Biochemist: The target is a Fido domain-containing protein from Candidatus Lloydbacteria, possibly just one domain of it: MESRFDLVKKHYTRHEEVPHYTRETSGMGKLLGVLEKVRIDLYYPTLFDKATYLLVAINKGHFFSNGNKRLALVIALDFLILNGARVQDLSGDRFEGYKRKLSEIFGNVQFEEYPEFTPEEFALYHLSLIVAESHRYVGNDFDALKQKVNDFFVFSFTEE

The starting design is a nanobody: QVQLVESGGGLVQAGASLRLSCAASGSISTSDHNFMGWYRQAPGKQRELVAAIAVSKDEANYADSVKGRFTISRDRAKNMVYLQMNSLKPEDTAVYYCNFAEERGYTFEESWGQGTQVTVSS

Computed backbone of the complex, before any changes:
Amino acid sequence: MESRFDLVKKHYTRHEEVPHYTRETSGMGKLLGVLEKVRIDLYYPTLFDKATYLLVAINKGHFFSNGNKRLALVIALDFLILNGARVQDLSGDRFEGYKRKLSEIFGNVQFEEYPEFTPEEFALYHLSLIVAESHRYVGNDFDALKQKVNDFFVFSFTEE
Amino acid sequence: QVQLVESGGGLVQAGASLRLSCAASGSISTSDHNFMGWYRQAPGKQRELVAAIAVSKDEANYADSVKGRFTISRDRAKNMVYLQMNSLKPEDTAVYYCNFAEERGYTFEESWGQGTQVTVSS
């Protein structure tokens, strides 16, 4: 697991009680179902389609009593990195690049400043919040949310 | 809400062919992210995807172990899905299940048939 995401994962731990996932058997079953489906290339043809599914389904699925945002982010990131995705080399100010791209994709995004975050941690943290509050950006348009998250992954990562 | 009934299983010799059929009852949505497919489960093993086909188009995907031997197809008018299984091997012995996967919101809702036994003797 890449250390550049450690602060965003730690931030979620500080501000949210981590559930006992193995004790929540219904939620664990739903999570395992998501992990089975993500492997099916016909359903999710690209690495970024798969990562989008992981982030969105786990974040929005209410599988657990709490921690779904953190879990979804951690699983999607680990999946990307373990399967060969690398952070794109963005020219210029990377914080402003991510802010501009998130605003281009999702519209009026409110950004919280966390000076300890890397630009990538900043971007992914805000993406996880956008997904959790997706009704503010895309209403109930599920296909639009999935496409917009995918677009952001395509901007942020390259497949090596 | 969708009911699936498989047929066409049986006992055959290695190298033979079988055609499995799956009759679907109820409305099958034709949206772009709905799939029908075949899974199989041998005793003591986990269930595995064999083949899947997109409901809205004829795009199919196959497990590596069956590529070139098995073909999934649909008859939309009869609401049927088929699995043509050629060059059968003892390793293909399993209960075969028909599946319909419908994307609802951000996850899938699935329907399963009861299964049909395929046994391939050496």
């Amino acid at each position: 697991m890449e250390s550049r995401f450690d602060l965003v994962k730690k931030h979620y731990t500080r501000h949210e009680e981590v559930p006992h996932y193995t004790r929540e058997t219904s939620g664990m079953g739903k999570l395992l179902g998501v992990l089975e489906k993500v492997r099916i290339d016909l359903y999710y043809p690209t690495l970024f389609d798969k990562a989008t599914y992981l982030l969105v389904a786990i974040n929005k699925g209410h599988f657990f009593s709490n921690g779904n945002k953190r879990l979804a982010l951690v699983i999607a990131l680990d999946f990307l990195i373990l399967n060969g995705a690398r952070v794109q080399d963005l020219s210029g100010d990377r914080f402003e690049g991510y802010k501009r791209k998130l605003s281009e994709i999702f519209g009026n995004v409110q950004f919280e400043e966390y000076p300890e975050f890397t630009p990538e941690e900043f971007a992914l943290y805000h993406l996880s919040l956008i997904v959790a509050e997706s009704h503010r950006y895309v209403g109930n348009d599920f296909d639009a949310l999935k496409q917009k998250v995918n677009d952001f992954f395509v901007f942020s990562f390259t497949e090596e | 809400q969708v009911q699936l009934v498989e047929s066409g299983g049986g006992l055959v010799q290695a190298g033979a062919s079988l055609r499995l059929s799956c009759a679907a009852s109820g409305s099958i949505s034709t949206s772009d992210h709905n799939f029908m497919g075949w899974y199989r489960q041998a005793p003591g093993k986990q269930r595995e995807l064999v083949a899947a086909i997109a409901v809205s188009k004829d795009e199919a995907n196959y497990a590596d172990s069956v590529k070139g031997r098995f073909t999934i197809s649909r008859d939309r008018a009869k609401n049927m899905v088929y699995l043509q299984m050629n060059s059968l091997k003892p390793e293909d012995t399993a209960v075969y299940y028909c599946n319909f996967a419908e994307e609802r919101g951000y996850t899938f809702e699935e329907s399963w048939g009861q299964g049909t036994q395929v046994t391939v003797s050496s």

How does it sit on the target?

Structural biologist: Every structure and outcome here is computed, not measured. Numbering is sequential along each chain, with no antibody scheme.

In CDR3, Y106 lies against target V56, K60, F142 and L145, F108 against target K37, Y43 and Y44, and A101 against target Y43. Binder E103, E110 and R47 form salt bridges with target K146, K37 and E36, respectively. Binder H33, F35, L49, E59 and N61 meet the target loop carrying I40, L42 and Y43.

Biochemist: We begin with T30I and E110D. Binder T30 has no stable contact, while E110 both rests on target K37 and pairs with its charge. What is the consequence for binding?

Structural biologist: Predicted binding is enhanced, so this mutant becomes the parent sequence, the one we build on. D110 keeps the salt bridge without the packing, I30 makes no lasting contact, and binder T107 now meets target A57. The shorter acid appears sufficient to reach the lysine, but neither mutation can be credited alone.

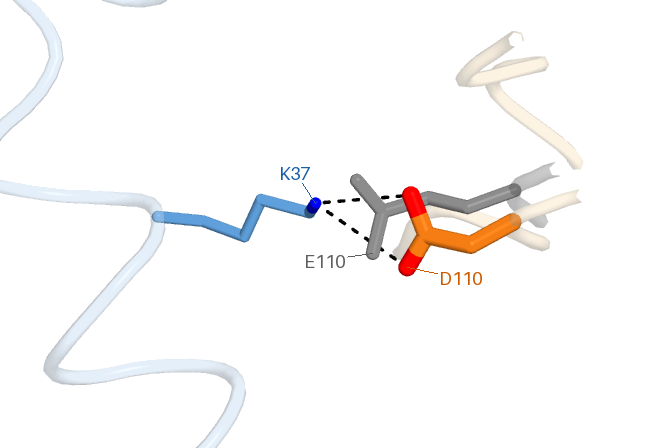
E110D beside target K37, with the old side chain gray, the new one orange and target residues blue. Only one of the repeated predictions is pictured each time, with dashes for its possible hydrogen bonds; the text counts only contacts that most of the models share.

Biochemist: Y106W changes the ring against target V56, K60, F142 and L145, and D110H changes the partner of target K37. Is the binder worse with both?

Structural biologist: Yes, it is predicted to bind far worse, and no reliable pose emerges. Histidine removes the negative charge, and tryptophan may be too bulky for the tyrosine's site. Either could be responsible.

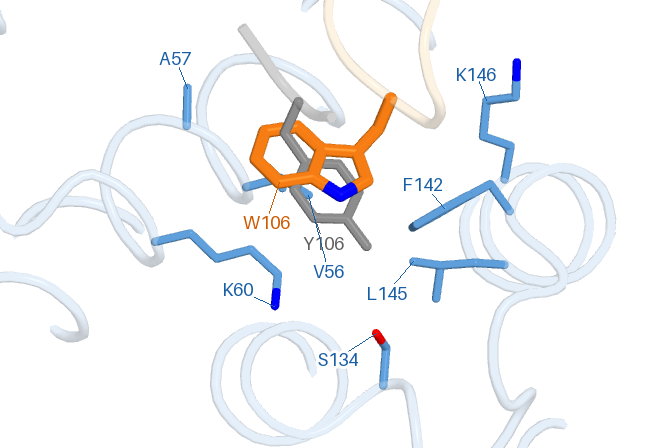
Y106W among target residues including V56, K60, F142 and L145.

Biochemist: Binder H33 hydrogen-bonds to the backbone of target Y43 in the starting design, but has no regular partner in the parent sequence. Is it correct that H33K outperforms the parent?

Structural biologist: No, it is predicted to underperform. K33 forms a salt bridge with target D143, while binder T107 loses target A57. The new charge pair may not repay the cost of desolvating and ordering a flexible lysine.

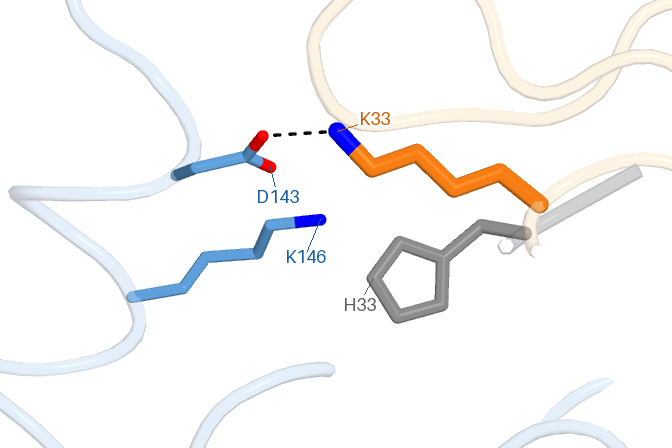
H33K with target D143 and K146.

Biochemist: F108Y adds a hydroxyl to the ring lying against target K37, Y43 and Y44. How would you summarise the effect?

Structural biologist: Greatly reduced binding, as modelled. Y108 touches the same three residues, though binder T107 loses target A57. The contacts hardly explain so large a drop. Perhaps the hydroxyl sheds water without finding a partner.

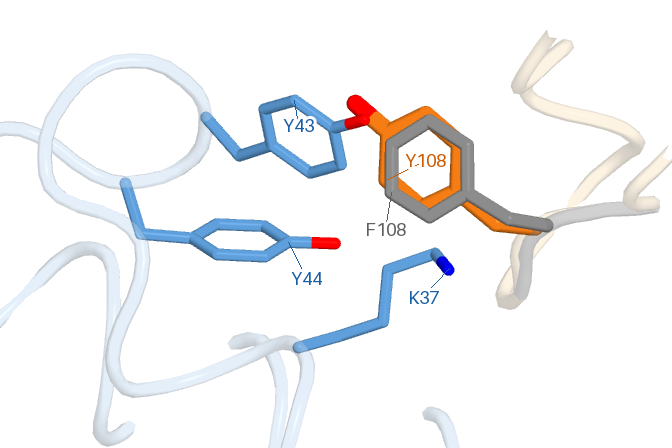
F108Y with target K37, Y43 and Y44.

Biochemist: Take A101L with G105S. Binder A101 rests on target Y43, and G105 grazes target F142 and K146. Does this mutant bind worse than the parent sequence?

Structural biologist: Yes, predicted binding is weaker, and the pose shifts. L101 meets target K37 instead, and S105 has no stable contact. Binder H33, A52 and F108 gain target D143, Y43 and Y53, respectively, and a like-charge approach between binder E103 and target D143 disappears. But binder F35 loses target L42, and Y106 loses target V56. The added bulk may push the nanobody into a poorer overall fit.

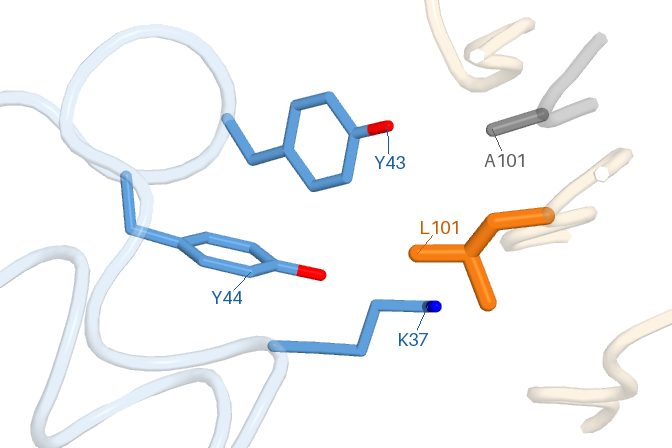
A101L with target K37, Y43 and Y44.

Biochemist: I53V trims a residue that only brushes target L42, and G105Y replaces the glycine near target F142 and K146. Does the pair outperform the parent sequence?

Structural biologist: No, it is expected to fall far short. V53 still brushes target L42, Y105 makes only glancing contact with target F142, and binder T107 loses target A57. The ring gains little, and the loop may need glycine's backbone freedom, though I53V could contribute.

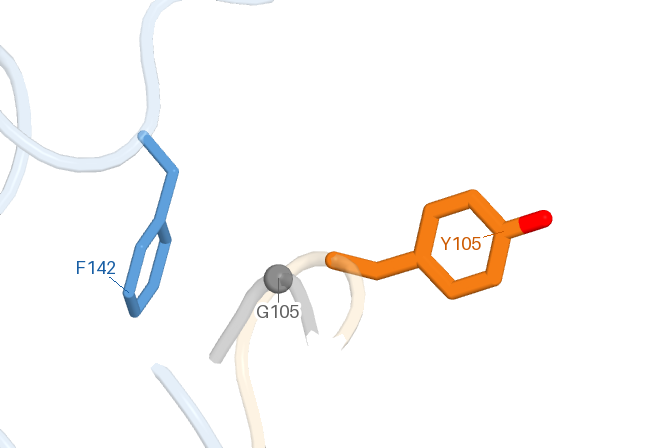
G105Y with target F142.

Biochemist: F35V changes the CDR1 ring on target L42 and Y43, and G105W changes that same glycine. What happens to binding?

Structural biologist: It drops steeply in the prediction, with no dependable pose to inspect. Valine probably covers less of the target loop, and tryptophan may distort CDR3, but I cannot separate the two.

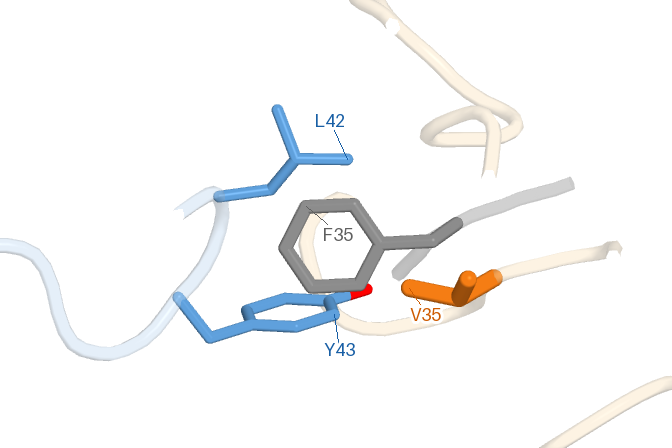
F35V with target L42 and Y43.

Biochemist: Now A60T with E109Y. Binder A60 skims target L42, and E109 has no lasting contact. Is this a worse binder?

Structural biologist: No, it is predicted to bind better, and both mutations enter the parent sequence. T60 still only skims target L42, and Y109 finds no steady partner. Elsewhere, hydrogen bonds appear from binder H33 to target D143, binder E103 to target Y44, and the binder's G105 backbone to target K146. Binder E103 no longer crowds the like charge of target D143, while binder Y106 and T107 lose target L145 and A57, respectively. The benefit looks indirect, perhaps through how the loops settle, and could come from either mutation.

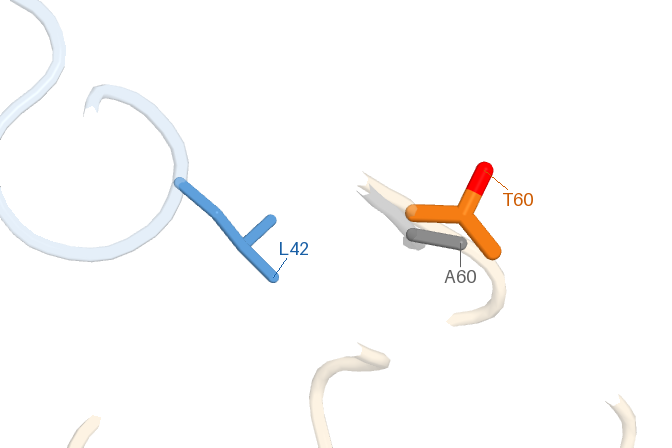
A60T with target L42.

Biochemist: Binder F108 now contacts target K37, Y43, Y44 and Y53. Would you say F108V outperforms this parent sequence?

Structural biologist: No, its computed binding is far poorer. V108 keeps target K37 and Y53 but loses Y43 and Y44. Binder Y106 regains target L145, yet loses A57 and a hydrogen bond to the target's K60 backbone. Valine seems too small to span this cluster of tyrosines.

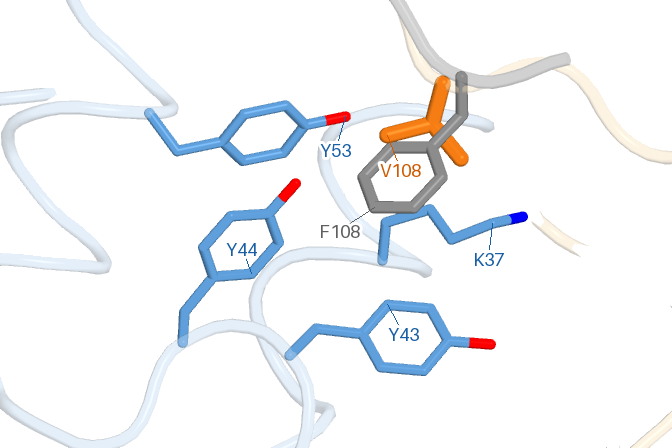
F108V with target K37, Y43, Y44 and Y53.

Biochemist: Consider G105W with D110Q. The glycine backbone bonds to target K146, and the aspartate pairs with target K37. What is the net effect?

Structural biologist: Much weaker predicted binding, and no placement I can trust. Neutral glutamine cannot make the salt bridge, and tryptophan may restrict or crowd the loop. Their shares of the loss are unknown.

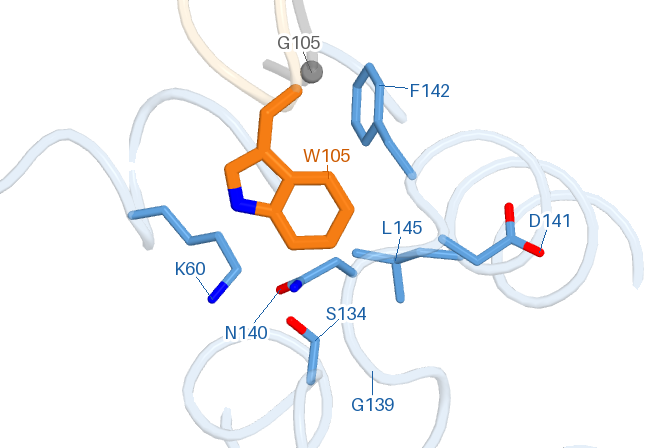
G105W among target residues including K60, S134, F142 and L145.

Biochemist: F108W enlarges the ring against target K37, Y43, Y44 and Y53. Is binding worse than for the parent sequence?

Structural biologist: No, it is modelled as better, and W108 is carried forward. It keeps all four contacts and adds a hydrogen bond to target Y44, although binder R47 loses its salt bridge to target E36. Indole offers a broad aromatic face and an NH donor, which probably suits a site built of tyrosines.

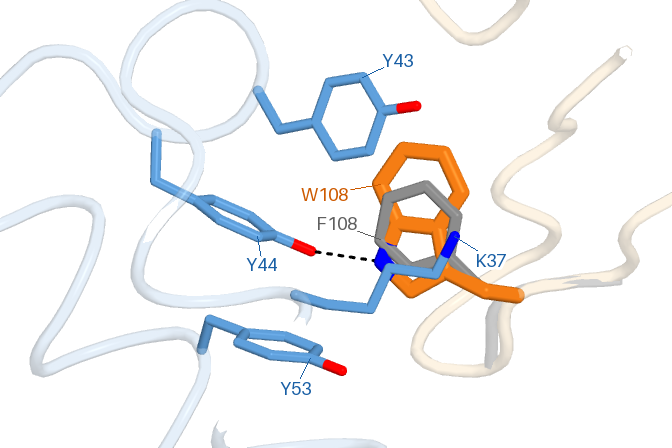
F108W with target K37, Y43, Y44 and Y53.

Biochemist: Here H33K comes with E59K. Binder H33 hydrogen-bonds to target D143, and E59 just reaches target L42. Does this mutant beat the parent sequence?

Structural biologist: No, predicted performance is on par, so the parent stays. K33 makes a salt bridge with target D143 but also approaches the positive target K146, so attraction and repulsion may cancel. K59 remains at the fringe of target L42.

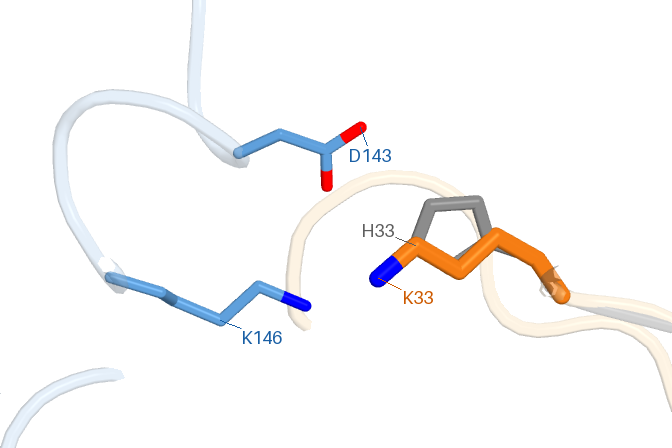
H33K with target D143 and K146.

Biochemist: And H33K with N34V? That replaces the same histidine, plus a neighbour with no stable target contact. How does binding respond?

Structural biologist: It is essentially unaltered in the prediction, and neither mutation is kept. K33 again pairs with target D143 close to K146, and V34 finds no partner. The salt bridge seems to offer no net advantage over histidine's hydrogen bond.

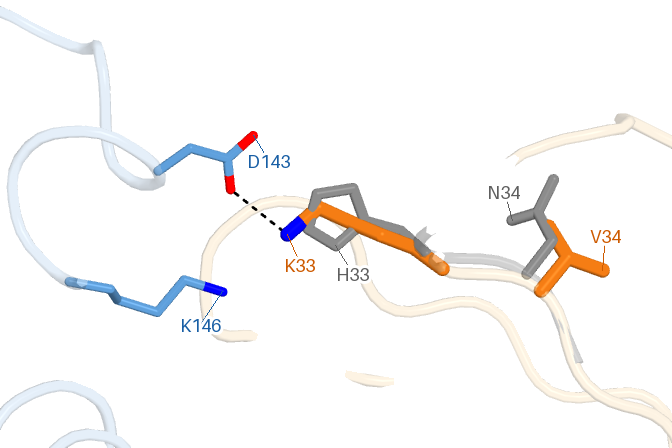
H33K and N34V with target D143 and K146.

Biochemist: W108Y replaces the indole that contacts target K37, Y43, Y44 and Y53 and hydrogen-bonds to Y44. Is this mutant worse than the parent sequence?

Structural biologist: Yes, it is expected to bind far worse. Y108 keeps the four neighbours but loses the hydrogen bond. Binder A101 gains target Y43, and binder Y106 trades target A57 for L145 and K146. Since tyrosine also fares much worse than phenylalanine, which lacks that bond too, I suspect the hydroxyl itself is poorly accommodated.

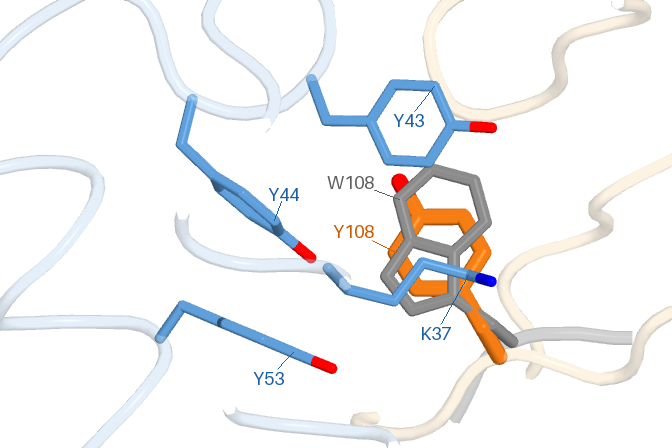
W108Y with target K37, Y43, Y44 and Y53.

Biochemist: G105N alone replaces the glycine whose backbone bonds to target K146. Is it correct to say it outperforms the parent sequence?

Structural biologist: No, it underperforms in the prediction, even though N105 keeps the backbone bond and adds contact with target F142. The contacts don't explain the loss. The loop may favor a shape easiest for glycine, which would fit the serine, tyrosine and tryptophan mutants too.

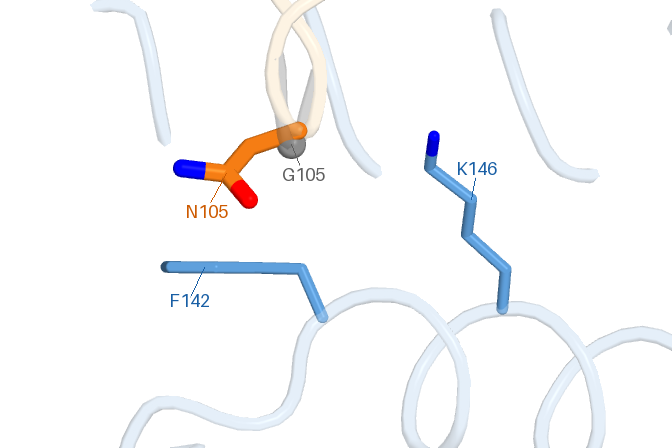
G105N with target F142 and K146.

Biochemist: F35W enlarges the ring resting on target L42 and Y43. What does that do to binding?

Structural biologist: Predicted binding is reduced. W35 touches the same two residues, so the contacts give no clear cause. Phenylalanine may simply match the shape of this patch better.

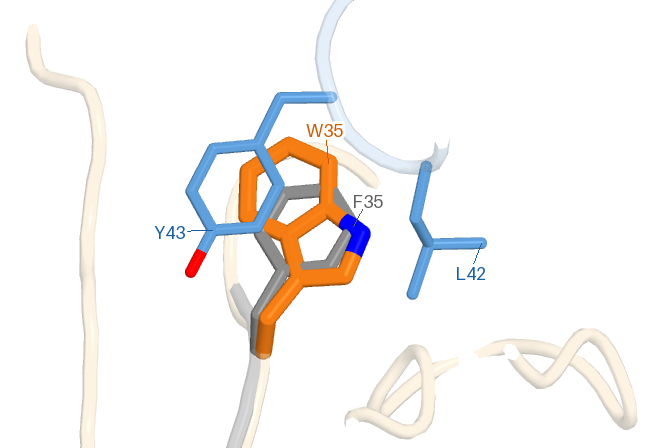
F35W with target L42 and Y43.

Biochemist: Which design is best overall?

Structural biologist: The one carrying T30I, A60T, F108W, E109Y and E110D. It is predicted to bind far better than the start, with a confidently modelled interface. Its sequence is: QVQLVESGGGLVQAGASLRLSCAASGSISISDHNFMGWYRQAPGKQRELVAAIAVSKDETNYADSVKGRFTISRDRAKNMVYLQMNSLKPEDTAVYYCNFAEERGYTWYDSWGQGTQVTVSS

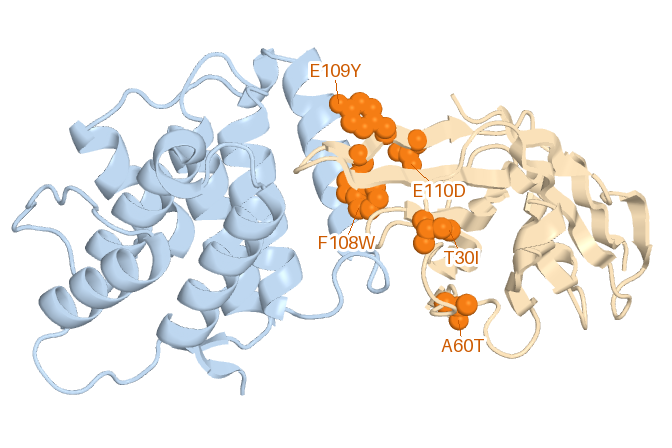
The whole final complex, with the target pale blue, the binder pale orange and side chains that differ from the start as orange spheres.

Biochemist: So what does this target want from a binder?

Structural biologist: The predictions favor an interface carried mainly by CDR3. Binder position 108 prefers a broad aromatic against target K37, Y43, Y44 and Y53: tryptophan first, then phenylalanine, with tyrosine and valine to be avoided. Position 105 is best left as glycine, its backbone bonded to target K146.

The favored design also has binder Y106 against target V56, A57, K60 and F142, a small alanine at 101, and acids at 103 and 110 facing target K146 and K37, though no single mutation isolates those preferences. In CDR1, the predictions favor phenylalanine at 35 over target L42 and Y43, and lysine offers no gain over histidine at 33 beside target D143. Avoid adding bulk or charge merely to make another contact, since that alone does not reliably improve predicted binding.